Engineer: The target is a ModE family transcriptional regulator from Campylobacterales: MSSIDDNIDIQLDNIQKELILTNLDEDGKLSCLKAFKVARLIGKKPKEMSAITKSLGIKITNCELGVFGKLKFHDPHIEVYNRLKQNYMGHKELGCKVLWEEAQKSTLRTVGSTVKNSDIEVTHCQLGCFREKKGKKNESKNKSLD

The starting binder is an antibody Fv: VH: QVQLQESGPGLVKPSETLSLTCTVSGFSVSGFIVHWVRQAPGKGLEWLGVILNSTYTKYNTPFTSRLTISVDTSKNQFSLKLSSVTAADTAVYYCARNARNFLLHWGQGTLVTVSS VL: EIVLTQSPDFQSVTPKEKVTITCRASQSVGNNLHWYQQKPDQSPKLLIKHASTLLSGIPSRFSGSGSGTDFTLTINSLEAEDAATYYCQQGRTLSATFGQGTKLEIK

This is the structural model for those sequences.
Amino acid sequence: MSSIDDNIDIQLDNIQKELILTNLDEDGKLSCLKAFKVARLIGKKPKEMSAITKSLGIKITNCELGVFGKLKFHDPHIEVYNRLKQNYMGHKELGCKVLWEEAQKSTLRTVGSTVKNSDIEVTHCQLGCFREKKGKKNESKNKSLD
Amino acid sequence: QVQLQESGPGLVKPSETLSLTCTVSGFSVSGFIVHWVRQAPGKGLEWLGVILNSTYTKYNTPFTSRLTISVDTSKNQFSLKLSSVTAADTAVYYCARNARNFLLHWGQGTLVTVSS
Amino acid sequence: EIVLTQSPDFQSVTPKEKVTITCRASQSVGNNLHWYQQKPDQSPKLLIKHASTLLSGIPSRFSGSGSGTDFTLTINSLEAEDAATYYCQQGRTLSATFGQGTKLEIK
């Protein structure tokens, strides 16, 4: 067993696996919000969750910031948008964690609705689903044959 | 539409191994959680086990020594093997898709009779 | 292990009357209790998920209530087509345990 290869299999016991599997949605996917809960339940860091779910053939869905999934978002809030632009010197690439912290001043849905309908690009998914703006698209490999 | 269909021999001799296949269509078996449930004639539903890919299985306690559930993702198929069968294993066997821990899509069921 | 006990085992009922079926769990399942209908020679059909949420296409005369350990399925104006066996199933664990069933017949 080499500790050098960062892409080796994730080891989970059956209890950890069951905790994941009992939190899936009706399509067998794990929502962004549930992934944080599950990480805590199984004693893993949020950033490990993309690799963990991929090892089980499970896709993470419903990004709270609208990068992937099917959550419904409302119209953007101009005051939230202006605050984000002002506080981060007009940069249009903002980390997921930064945006979640900003959501403490309002709601996660409000920040997500504002970001989804703006020029702001979400980076560094806290769950490890994407890192750069090229990776902001859903890179989870939950393939279905329809 | 998601569809599941069980298949296998309708008659199995005592002490032999019962083998069933559940074929899935309209959905990829990757990330697909399937339960096996059986129903003896005139009796209730009995949960047998659950599988997610080749990475997780769980069996009902009375069946742990005799039951194997597996998946072949290249064929979109789940399989059930129950060894050392007796007349008590005569039942209709179902496969069913898990969705938030309820069973949303069920196969039509296949009757297996264990008889000499 | 979670055991589900249904009551009654059997009931003969006059059309248009109200029917109540209960399911008791040996330990709390929260709202993870689901109801199925099974007609003769058919596969079970999901009626109600998460104690009280009616599936699309299920007649509004069906309803469910309860949480924790005590659950009820109600049919408010029984139709002849409702003659079937009804099962509860717990979804708190991946062991999809079922109650023993309640058979309804129409007088």

How does it sit on the target?

Analyst: The prediction finds no reliable placement for it. All structures and outcomes here are computed, and none is confirmed by experiment. Residues are numbered sequentially along each chain, not by an antibody scheme. Each variant is compared with the reference, the best design so far.

Engineer: How does heavy p.Leu52Tyr alter recognition of the target?

Analyst: Predicted recognition improves greatly, and this variant becomes the reference. The binder now takes a defined position, with heavy Tyr52 in CDR-H2 resting against target Leu21 and Leu56 and hydrogen bonding to the Leu56 backbone. Tyrosine probably suits this spot because its ring covers nonpolar side chains while its hydroxyl can reach a polar partner.

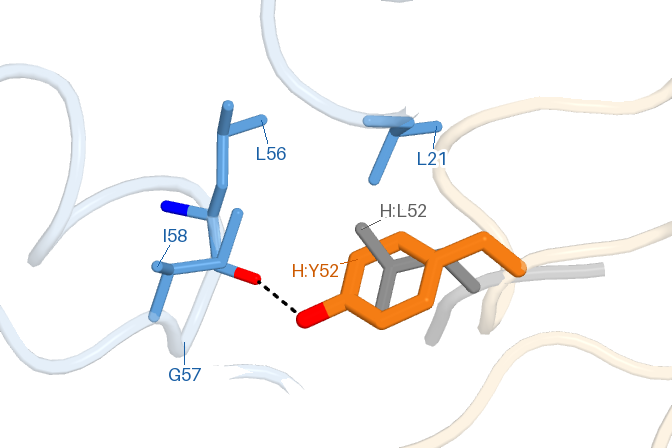
Heavy p.Leu52Tyr near target Leu21, Leu56 and Ile58, with the old side chain gray, the new one orange and target residues blue. Each close-up shows one of several predicted models, with close polar atoms joined by dashes; the discussion ignores those that don't recur across predictions.

Engineer: Does heavy p.Lys58Leu retain, exceed or fall short of the reference's binding?

Analyst: It retains about the same predicted binding, so the reference stands. Heavy Lys58 in CDR-H2 forms a salt bridge with target Glu18, whereas leucine makes no lasting contact. The hydrogen bond from heavy Tyr56 to that glutamate also disappears, suggesting that neither polar link is essential.

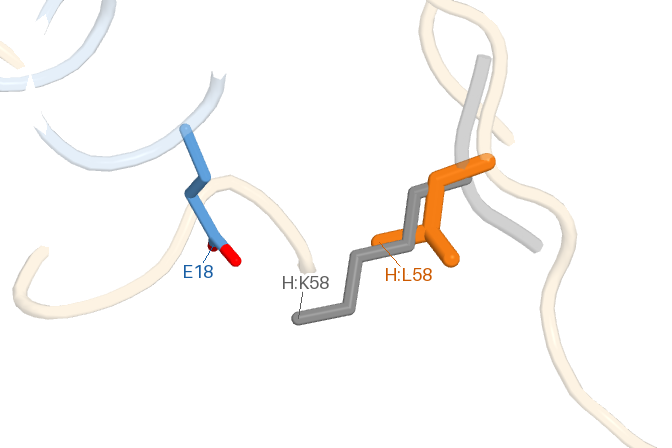
Heavy p.Lys58Leu beside target Glu18.

Engineer: Would heavy p.Tyr56Lys help or hurt the interaction?

Analyst: It is predicted to hurt badly. Heavy Tyr56 in CDR-H2 lies along the target's helical residues Asn14, Lys17, Glu18 and Leu21, hydrogen bonding to Glu18. With lysine, the binder has no dependable placement. A flexible, charged chain probably cannot replace the ring's broad surface.

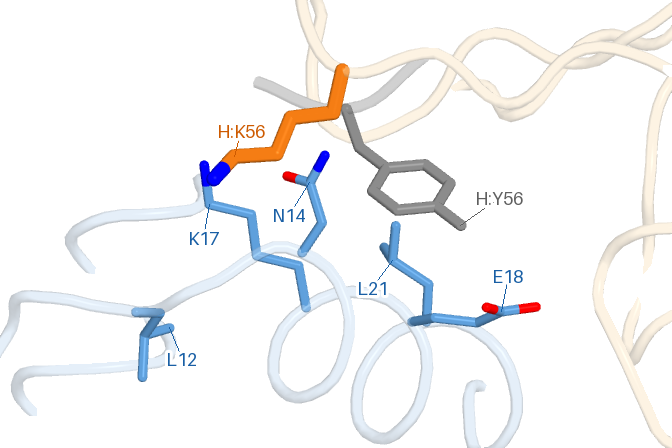
Heavy p.Tyr56Lys laid onto the earlier pose, near target Asn14, Lys17, Glu18 and Leu21.

Engineer: Does heavy p.Tyr52Trp bind more tightly or more loosely than the reference?

Analyst: More loosely, by prediction, so tyrosine stays. Tryptophan still meets target Leu21 and Leu56 and adds Ile58, but the backbone hydrogen bond is gone, and heavy Thr55 loses contact with target Leu56. The larger ring apparently fails to make up for those losses.

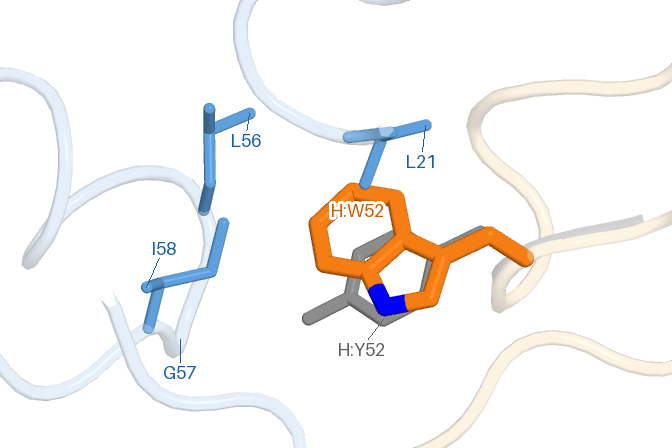
Heavy p.Tyr52Trp with target Leu21, Leu56 and Ile58.

Engineer: True or false: heavy p.Arg97Tyr would outperform the reference.

Analyst: False, it is predicted to do far worse. Heavy Arg97 in CDR-H3 hydrogen bonds to the backbone of Glu26 in a target loop. With tyrosine, the arrangement of the complex becomes uncertain. Arginine's reach and hydrogen bond donors may be needed, though it could also be supporting its own loop.

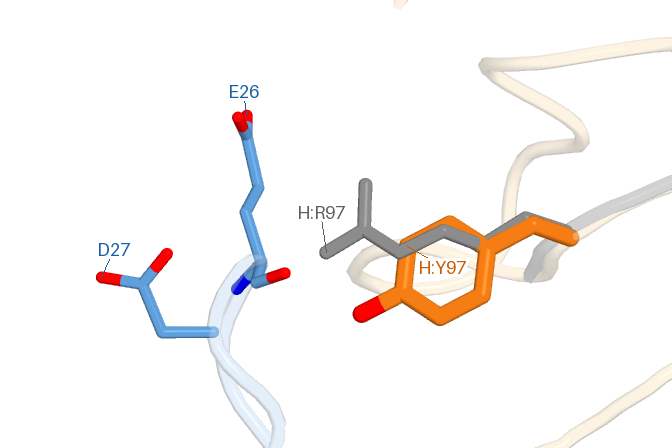
Heavy p.Arg97Tyr laid onto the earlier pose, near target Glu26 and Asp27.

Engineer: Would heavy p.Phe32Leu hurt how the binder sticks?

Analyst: No, it is predicted to help, and it joins heavy Tyr52 in the new reference. Heavy Phe32 in CDR-H1 lies against target Asp27, while leucine has no consistent partner. The contacts do not explain the gain, although a bulky ring may be a poor neighbour for that acidic loop.

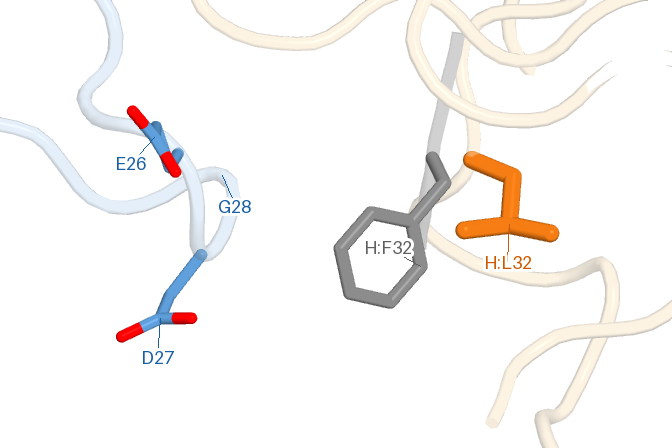
Heavy p.Phe32Leu near target Glu26, Asp27 and Gly28.

Engineer: How does heavy p.Thr55Val alter recognition?

Analyst: Predicted recognition is essentially unchanged, and threonine stays. Both residues at this CDR-H2 position hydrogen bond to target Lys17 through their own backbone, which needs no particular side chain. Valine also touches target Leu56, without evident benefit.

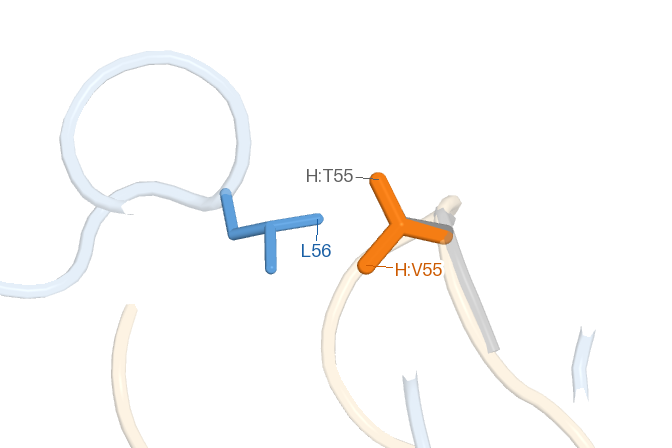
Heavy p.Thr55Val beside target Leu56.

Engineer: Does heavy p.Tyr56Arg retain, exceed or fall short of the reference's binding?

Analyst: It falls far short in the prediction. Tyrosine's contacts along the target helix give way to an unresolved placement. Arginine could in principle pair with target Glu18, yet it fares as lysine does, which again points to the ring's importance.

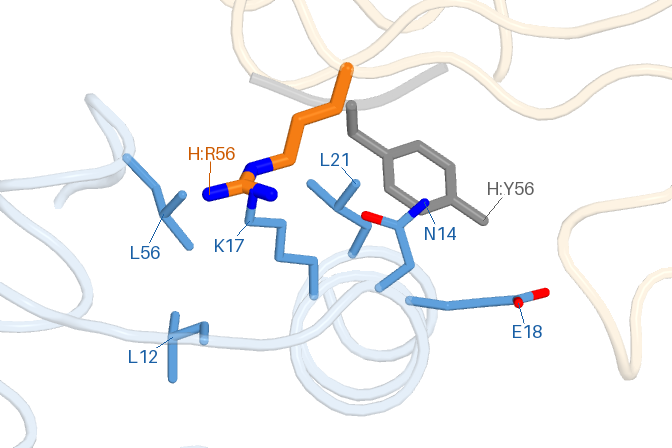
Heavy p.Tyr56Arg laid onto the earlier pose, near target Asn14, Lys17, Glu18 and Leu21.

Engineer: Would heavy p.Thr55Phe help or hurt?

Analyst: Neither, according to the prediction, so the reference holds. Phenylalanine keeps the backbone hydrogen bond to target Lys17 and adds contact with target Ser55 and Leu56. As with valine, extra nonpolar contact here seems to bring little.

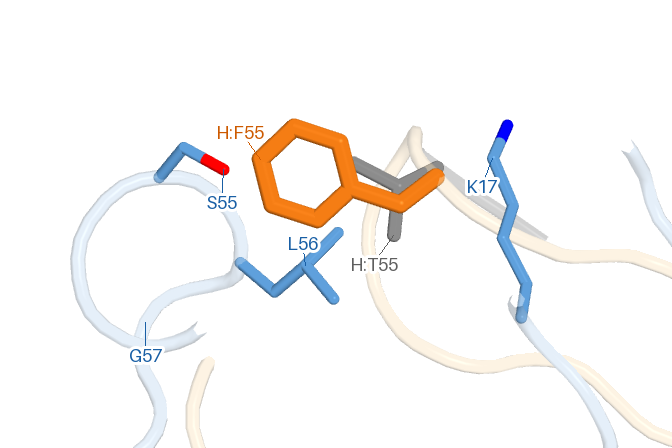
Heavy p.Thr55Phe with target Lys17, Ser55 and Leu56.

Engineer: Does heavy p.Tyr52Lys bind more tightly or more loosely?

Analyst: It is expected to bind far more loosely. Tyrosine's fit against target Leu21 and Leu56 is replaced by no clear binding arrangement. Lysine can donate hydrogen bonds, but its charge probably sits poorly among leucines. Of the residues seen here, only tyrosine combines a ring with a hydroxyl.

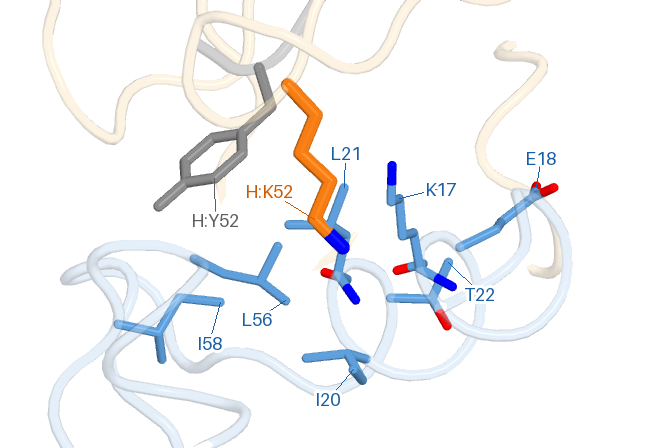
Heavy p.Tyr52Lys laid onto the earlier pose, near target Leu21, Leu56 and Ile58.

Engineer: True or false: light p.Arg92Pro would outperform the reference.

Analyst: False, the two are predicted to tie, and arginine stays. Either residue at this CDR-L3 position only grazes target Thr22, which may be why such a sharp change in chemistry matters so little.

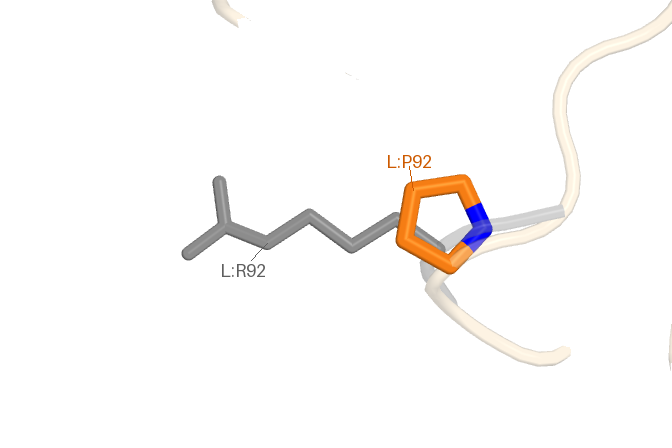
Light p.Arg92Pro, with no target residue close enough to draw.

Engineer: Would light p.Lys49Leu hurt how the binder sticks?

Analyst: No real effect is predicted, and the replacement is not kept. Light Lys49, a framework residue, forms a salt bridge with target Glu26. Leucine makes no stable contact, and heavy Phe102 also comes away from that glutamate. Both interactions appear dispensable. Salt bridges often add little when water competes for the charges.

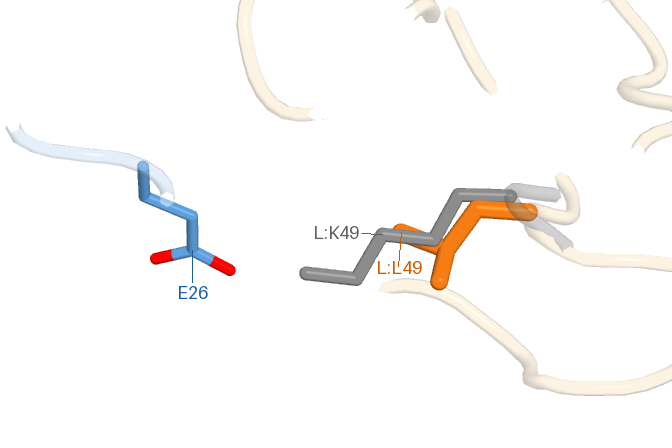
Light p.Lys49Leu beside target Glu26.

Engineer: How does heavy p.Ala99His alter recognition?

Analyst: Predicted recognition worsens sharply. Heavy Ala99 in CDR-H3 sits against target Glu26, and with histidine the binder can no longer be placed with confidence. A plausible reading is that there is room for a methyl group but not a ring.

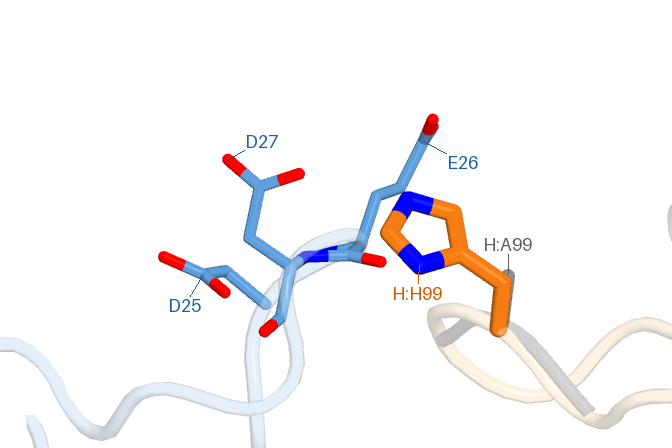
Heavy p.Ala99His laid onto the earlier pose, near target Asp25, Glu26 and Asp27.

Engineer: Does heavy p.Lys58Asn retain, exceed or fall short of the reference's binding?

Analyst: It retains it, as modelled, and lysine stays. Asparagine gives up the salt bridge to target Glu18, while heavy Thr57 gains a backbone hydrogen bond to target Asn14. That need not be compensation, since leucine is tolerated here without it.

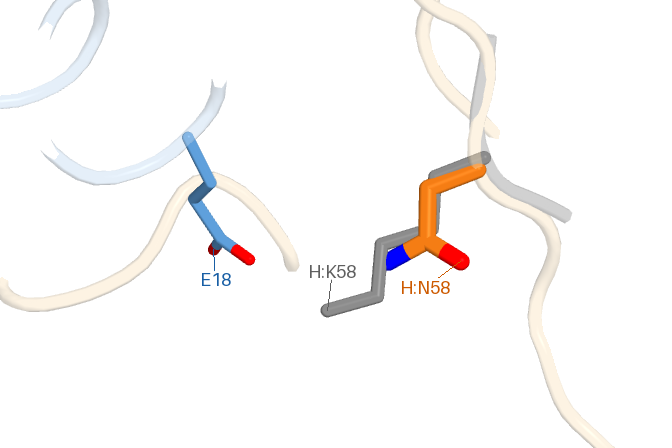
Heavy p.Lys58Asn beside target Glu18.

Engineer: Would heavy p.Phe102Ala help or hurt?

Analyst: It is predicted to help, and this variant becomes the reference. Heavy Phe102 in CDR-H3 leans on target Glu26, whereas alanine has no persistent contact. Heavy Tyr56 also loses its hydrogen bond to target Glu18. Those losses do not account for an improvement, but removing bulk may ease the fit against the acidic loop.

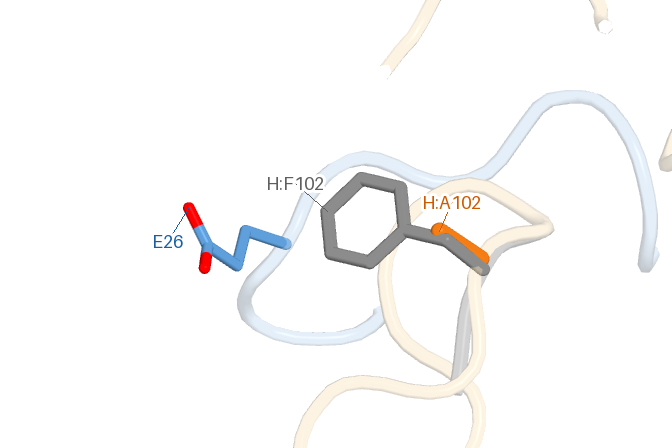
Heavy p.Phe102Ala beside target Glu26.

Engineer: Which design comes out best overall?

Analyst: The one carrying heavy p.Phe32Leu, p.Leu52Tyr and p.Phe102Ala: VH: QVQLQESGPGLVKPSETLSLTCTVSGFSVSGLIVHWVRQAPGKGLEWLGVIYNSTYTKYNTPFTSRLTISVDTSKNQFSLKLSSVTAADTAVYYCARNARNALLHWGQGTLVTVSS VL: EIVLTQSPDFQSVTPKEKVTITCRASQSVGNNLHWYQQKPDQSPKLLIKHASTLLSGIPSRFSGSGSGTDFTLTINSLEAEDAATYYCQQGRTLSATFGQGTKLEIK

Its predicted binding is far better than the starting design's, and its interface is modelled with confidence.

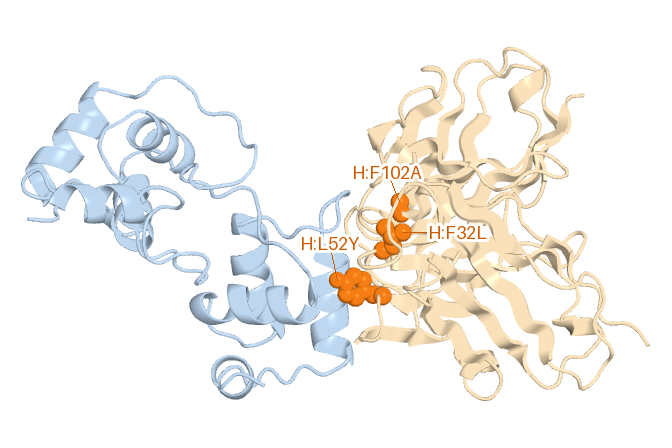
The whole final complex, with the target pale blue, the binder pale orange and side chains that differ from the start as orange spheres.

Engineer: What does this target want from a binder?

Analyst: On the target's helices, the predictions favor tyrosine at heavy 52 and 56. Heavy Tyr52 covers target Leu21 and hydrogen bonds to the backbone of target Leu56. Heavy Tyr56 spans target Asn14 to Leu21, where its ring seems to matter more than its hydrogen bond. Heavy Ile33, heavy Asn101 and light Leu94 add contacts around target Leu21 and Thr22, though no variant tests them.

At the acidic loop around target Glu26, the predictions favor arginine at heavy 97, a small residue at heavy 99, and leucine and alanine over phenylalanine at heavy 32 and 102, respectively. Heavy Arg100 also touches this loop but is untested.

Heavy 55 and 58 and light 49 and 92 tolerate the replacements tried, even where a salt bridge is lost. The predictions argue against positive charge at heavy 52 or 56, tryptophan at heavy 52, and bulky rings beside the acidic loop.